The target is bacterial hemerythrin.

Target sequence: MHRATEILQEEHQVIERGLAFLERVTRKLAQAESLEPERIAQLLQFFGEFADRCHHGKEEGILFPELERRGIPVEGGPIGVMLMEHEMGRGFIRQMRQCAADLSKEEARRSFREAAYSYISLLRAHIEKEDTVLFPMADGVLDTEGHKKLVERFDQHEKEEIGEGAHLRLLGLLSELEKTLAGKGGEDGEPF

Starting binder sequence: MISKKIRKAIDAFAKVLKKIREKNPDITEEEIRDFFRKFLKWFAGGDIDDELFEEIFEELLRR

Predicted starting complex, target first:
């Protein structure tokens, strides 16, 4: 049986792949390289659906309320910090979407890169805090039955919020995006 | 001086630590120290100097 925290940690690895790809996109924009608007939209779809609606949605709606019931505080504690950082991340995604409407404009490209760098920095630090502190605390207060119930609720959340099979489709979307830059004339090495 | 935010964080950590020790009786003092230092750094509003940290940590262990 997988722990609820293990499921979320596995998703963090996928999100980290997305962040690495966004970093490559951002470098290409800084170099004035042409990028397909559809690929940028697909990447932002990945972050909005996989990282936010699915992953953070499971945390906000399912994990964090249960941790609060078990004694981990929201205000003045780690859950409040995580919730604030989720909202900051949503803001950066929204900014990137607005800029992506017309990346032919230099100001839009600059604003996109700024939001992207902020998002990458925020989420990398955010994931480290969850993986190394909050999730170990969660494992300290959750027993086997607690993990099982959370996992069942995670499965239902995925079906309701992004649709049956959407988690797997979003993984495939990221894989296809990674291929588009690795093999077609980039000077970078293989995707990570 | 310890702010109200930090005081609340210490109290919450102490309760969780009791449960963690019940599940992991072999956890070492050094492991608890490292875990608590990260907890305070990331969730209690930033840096606490080493002297204050040691005072807080000693209080935590007495609980």
């Amino acid at each position: 049986m997988h722990r609820a925290t293990e499921i979320l940690q596995e998703e963090h690895q996928v999100i980290e792949r997305g962040l690495a790809f966004l970093e490559r996109v951002t470098r290409k924009l800084a170099q004035a390289e042409s990028l397909e608007p559809e690929r940028i939209a697909q990447l932002l779809q990945f972050f909005g659906e996989f990282a936010d609606r699915c992953h953070h949605g499971k945390e906000e709606g399912i994990l964090f309320p249960e941790l609060e019931r078990r004694g981990i505080p929201v205000e003045g504690g780690p859950i409040g910090v995580m919730l604030m950082e989720h909202e900051m991340g949503r803001g950066f995604i929204r900014q990137m979407r607005q800029c992506a409407a017309d990346l032919s404009k230099e100001e839009a490209r600059r604003s996109f890169r700024e939001a992207a760098y902020s998002y990458i920095s925020l989420l990398r630090a955010h994931i480290e805090k969850e993986d190394t502190v909050l999730f170990p605390m969660a494992d300290g207060v959750l027993d086997t039955e607690g993990h099982k119930k959370l996992v069942e609720r995670f499965d239902q959340h995925e079906k309701e919020e992004i649709g049956e099979g959407a988690h797997l489709r979003l993984l495939g979307l990221l894989s296809e995006l990674e291929k588009t830059l690795a093999g077609k004339g980039g000077e970078d090495g293989e995707p990570f | 001086m310890i702010s109200k935010k930090i005081r609340k964080a210490i109290d919450a950590f102490a309760k969780v630590l009791k449960k963690i020790r019940e599940k992991n009786p072999d956890i070492t003092e050094e492991e608890i120290r490292d875990f608590f230092r990260k907890f305070l750094k990331w969730f209690a509003g930033g840096d606490i100097d080493d002297e204050l940290f040691e005072e807080i940590f000693e209080e935590l262990l007495r609980r």

All structures and outcomes described here are computed predictions, and none has been measured.

## Mutant 1: V16M

V16, in the binder's first helix, rests against target M137 and V141. Predicted binding by the V16M mutant trails that of the parent, the best design so far, which here is the starting binder. No reliable complex emerges, so the new contacts are unknown. Methionine may be too long for a space that suits compact valine.

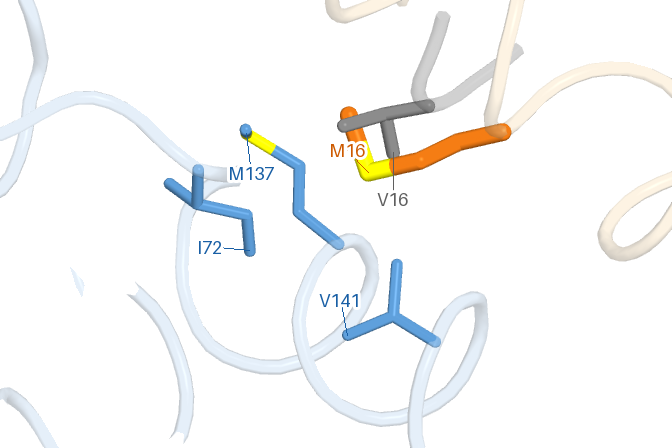
V16M is shown near target I72, M137 and V141, with the old side chain gray, the new one orange and target residues blue. These views use one predicted model apiece and draw its polar contacts as dashes; the text goes by what most predictions agree on, which may be fewer bonds.

## Mutant 2: V16M/I20T/F39S

Besides V16, this mutant replaces I20, which grazes target G140, and second-helix F39, which lies against target P78, V133 and M137. The predicted call is much worse than the parent. The binder finds no dependable placement. Because the decline exceeds that of V16M alone, the smaller, polar replacements probably add harm, though their shares cannot be separated.

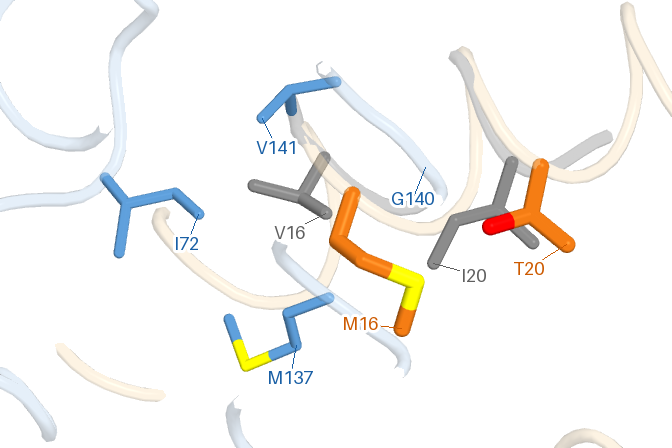
V16M and I20T are shown with target I72, M137, G140 and V141.

## Mutant 3: V16A/F35Y/F39L

Binder V16, F35 and F39 all meet target M137, and F35, in the second helix, also covers target V133 and P136. The substitutions loosen the binder's predicted grip. Its position is uncertain. Alanine and leucine remove nonpolar bulk while tyrosine adds a hydroxyl, and any of these could disturb the fit.

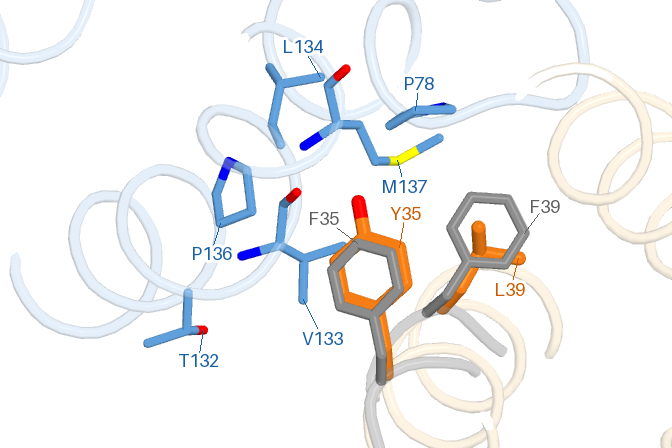
F35Y and F39L, laid onto the parent's pose, are shown with target P78, V133, P136 and M137.

## Mutant 4: F43D

Binder F43, in the second helix, nestles among target P78, V81, M82, K129 and V133. In the prediction, F43D performs far worse than the parent. No credible complex forms. Aspartate probably cannot fill this largely nonpolar site, and burying its charge would be costly.

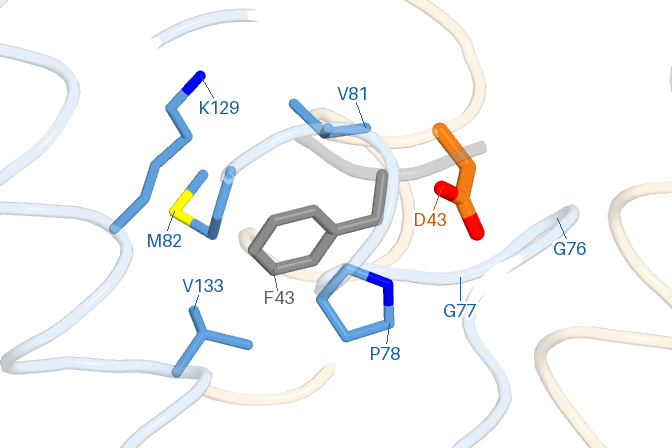
F43D is shown with target P78, V81, M82, K129 and V133.

## Mutant 5: K19R/K23I/F35E

In the first helix, K19 hydrogen-bonds to the backbone of target R70 and touches V141, while K23 bonds to the backbone of target D139 and L142 and touches G140. Binder F35 covers the patch around target P136. Predicted binding deteriorates sharply, leaving no trustworthy pose. Isoleucine's side chain cannot hydrogen-bond and glutamate brings charge to a nonpolar surface, but no single cause is isolated.

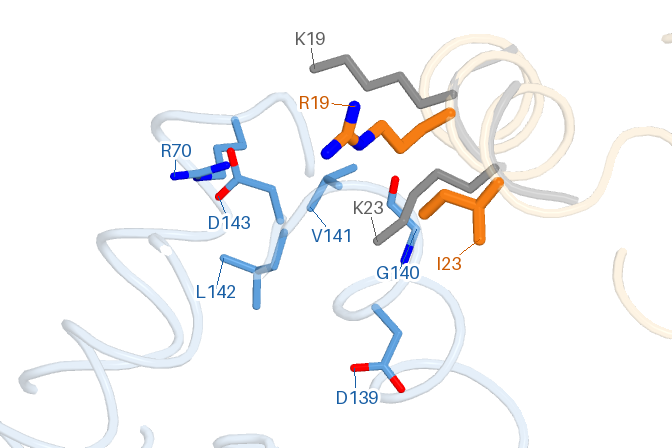
K19R and K23I, laid onto the parent's pose, are shown with target R70 and D139 through D143.

## Mutant 6: F35Q

Here only the binder ring against target V133, P136 and M137 is replaced. Binding by F35Q is predicted to fall short of the parent's. The complex is again unresolved. A polar amide is probably a poor partner for these hydrophobic side chains.

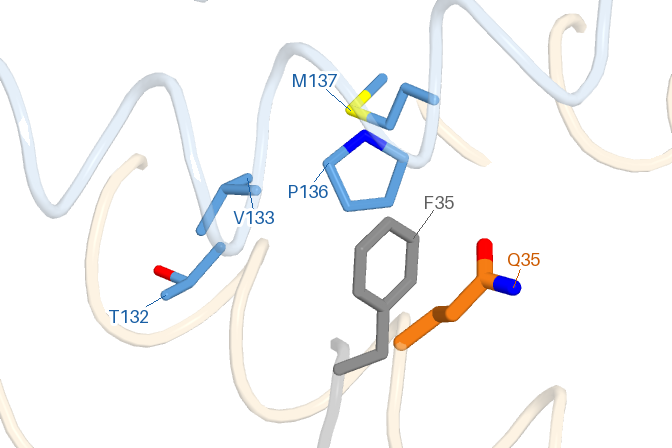
F35Q is shown with target T132, V133, P136 and M137.

## Mutant 7: A12F/K15R/K23N

All these substitutions lie in the first helix. A12 touches target P73, K15 has no lasting contact, and K23 bonds to the backbone of target D139 and L142. The computed verdict is far better, and this mutant becomes the parent.

F12 spreads across target P73, G76, G77 and P78 and reaches M137, while R15 only brushes P73. N23 hydrogen-bonds to the backbone of target G140 and V141. Binder I20 settles against target G140, binder N24 bonds to that glycine's backbone, and binder K19 shifts from target V141 to G71. A flat ring plausibly suits the proline- and glycine-rich surface, although the gain belongs to the substitutions as a group.

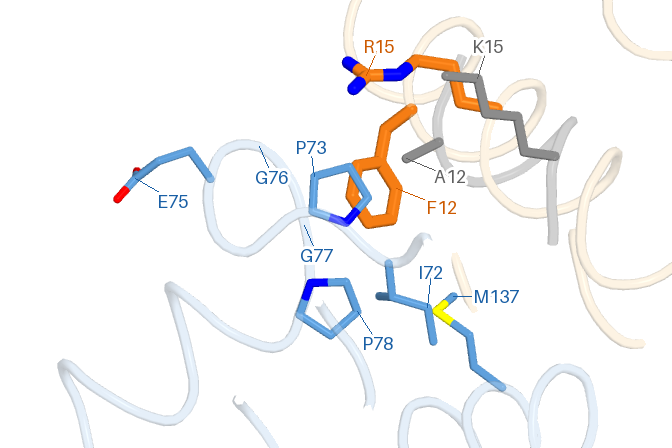
A12F and K15R are shown with target P73, G76, G77, P78 and M137.

## Mutant 8: F12S

This substitution removes the binder ring spanning target P73, G76, G77, P78 and M137. The modelled grip becomes much looser. S12 retains only target P73, and binder N23 no longer lies against target V141. Since R15 and N23 are still present, the parent appears to depend heavily on the ring's broad coverage.

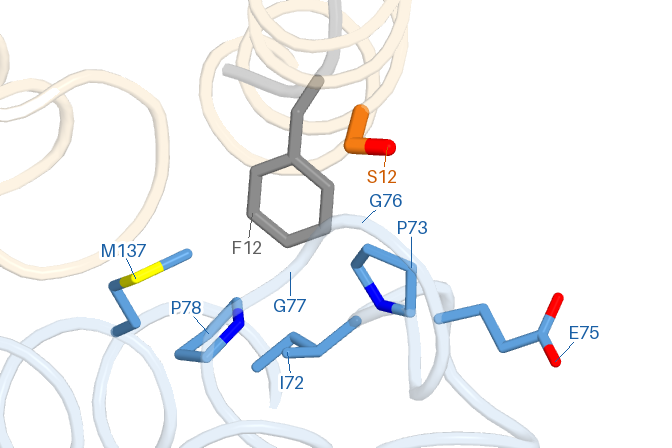
F12S is shown with target P73, G76, G77, P78 and M137.

## Mutant 9: N24D

N24, in the loop after the binder's first helix, hydrogen-bonds to the backbone of target G140. Against the target, N24D is predicted to fare far worse than the parent. D24 makes no persistent contact, and binder F12 slips off target G76 and G77 toward I72. Aspartate has nearly the same shape as asparagine but lacks its hydrogen-bond donor, so it probably cannot pair with a backbone carbonyl.

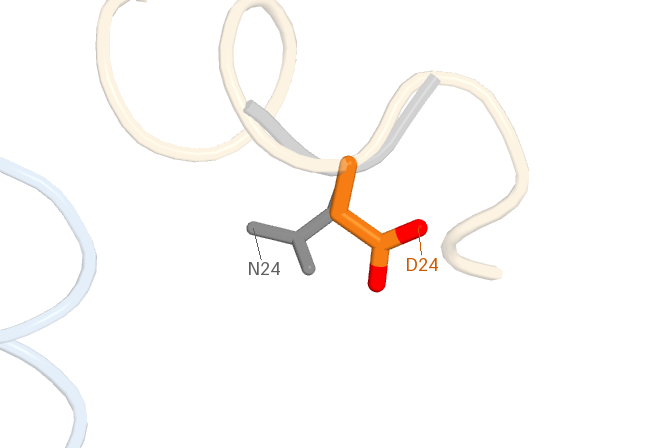
N24D is shown with the old binder laid onto the new pose and no target residue close enough to draw.

## Mutant 10: F13K

F13, in the binder's first helix, leans on target M137. With lysine there, predicted binding falls steeply. No convincing arrangement is found. A charge beside methionine may be unfavorable, and losing the ring could also disturb the binder's own core.

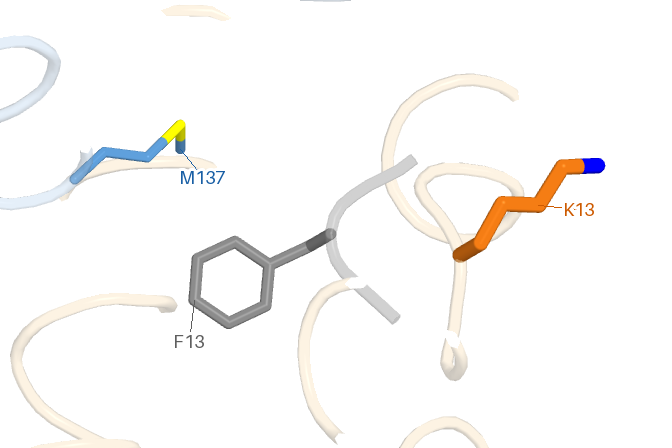
F13K, laid onto the parent's pose, is shown with target M137.

## Mutant 11: F12M/F39M/F43M

These binder phenylalanines surround target P78, with F12 extending to P73, F39 to M137 and F43 to V81 and M82. Computed binding by the mutant lags far behind the parent's. M12 keeps target P73 and P78, M39 keeps only M137, and M43 leaves its site to skim G76 and G77. Binder W42 takes up contact with target P78 and V81. Hydrophobicity alone seems insufficient, as flexible chains cover less surface than the rings did.

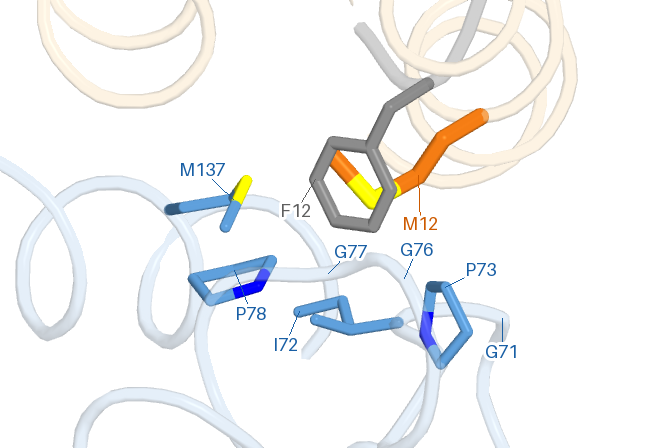
F12M is shown with target P73, G76, G77, P78 and M137.

## Mutant 12: N23Y

Binder N23 bonds to the backbone of target G140 and V141 and rests against V141. The predicted call for N23Y is worse. Y23 touches target R70 and V141 but makes neither hydrogen bond, and binder N24 loses its bond to target G140 as well. The bulky ring probably disrupts the close approach these short amides need.

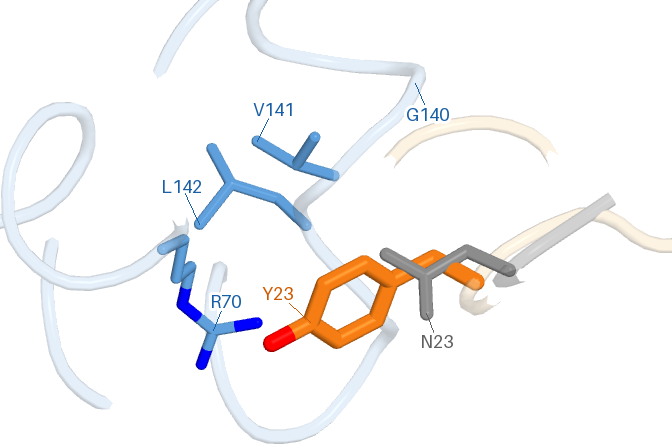
N23Y is shown with target R70, G140, V141 and L142.

## Mutant 13: F43M

This time binder F43 alone is replaced, in its site among target P78, V81, M82, K129 and V133. The predicted hold on the target weakens. M43 merely grazes target G76, while binder W42 leaves target E128 for G77, P78 and V81. Together with F43D, this suggests that the site prefers a ring. The loss is milder than in mutant 11, implying that F12M, F39M or both contributed there.

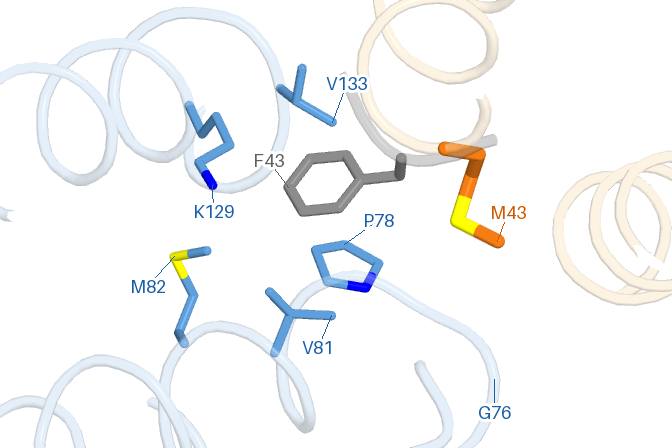
F43M is shown with target P78, V81, M82, K129 and V133.

## Mutant 14: F35L

Binder F35 still covers target V133, P136 and M137. F35L is predicted to outperform the parent and takes its place. L35 touches only target V133, binder F12 loses target M137, and binder N23 trades its backbone bond with target V141 for one with L142. The contacts do not readily explain the gain. Leucine may ease crowding while remaining nonpolar, unlike the glutamine tried on the earlier parent.

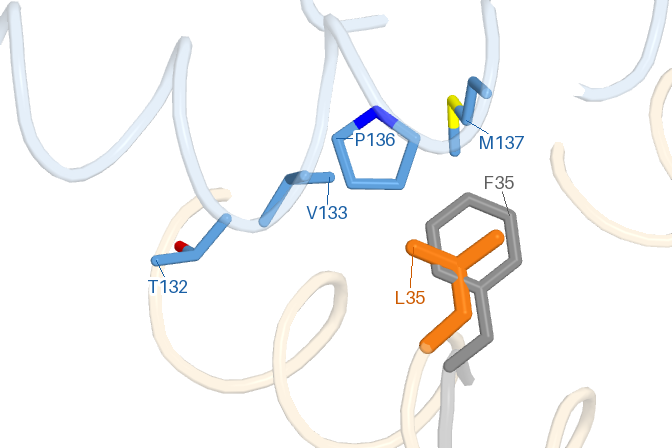
F35L is shown with target T132, V133, P136 and M137.

## Mutant 15: K38D

K38, in the binder's second helix, lies against target T132. With K38D, predicted binding stays about the same, and the parent is retained. D38 lightly touches target T132 and V133. Binder L35 moves from target V133 to P136, and binder F13 and F39 lose target M137 and P78, respectively. Tolerance of a reversed charge suggests that position 38 is peripheral.

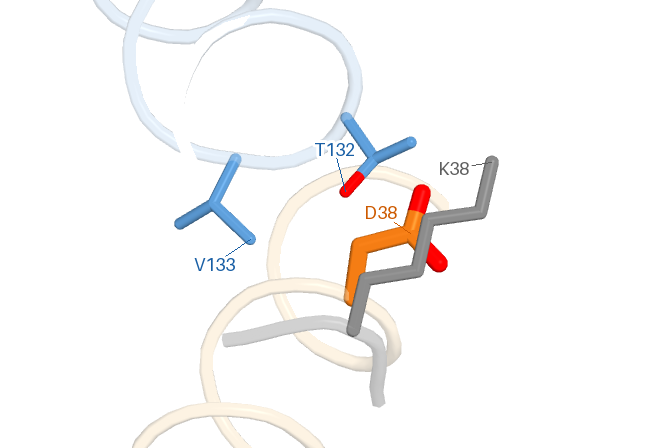
K38D is shown with target T132 and V133.

## The final design

The best design is mutant 14, which carries A12F/K15R/K23N/F35L. It has a confidently modelled interface and is predicted to bind far better than the starting binder.

Final binder sequence: MISKKIRKAIDFFARVLKKIRENNPDITEEEIRDLFRKFLKWFAGGDIDDELFEEIFEELLRR

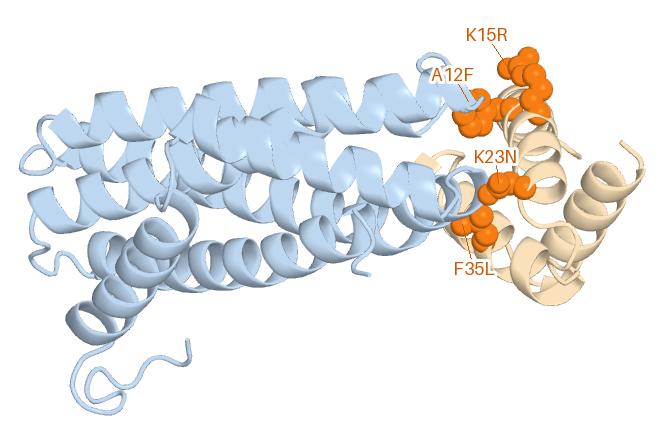
The whole final complex is shown with the target pale blue, the binder pale orange and the side chains that differ from the start as orange spheres.

## What the target wants

The predictions favor aromatic rings around target P78: binder F12 across P73, G76 and G77, and binder F43 beside V81, M82, K129 and V133. They also support keeping F13 and compact V16 against target M137. Binder F39 bridges target P78, V133 and M137, but was changed only in combination, and W42, against target E128 and K129, was never varied.

Near target G140, the predictions favor short, neutral hydrogen-bond donors, with asparagine at binder positions 23 and 24. Leucine is preferred at 35, while 38 accepts either charge. The changes to avoid are small polar residues at 12, charge at 13 or 43, methionine at 16 or 43, a bulky ring at 23, aspartate at 24 and polar side chains at 35.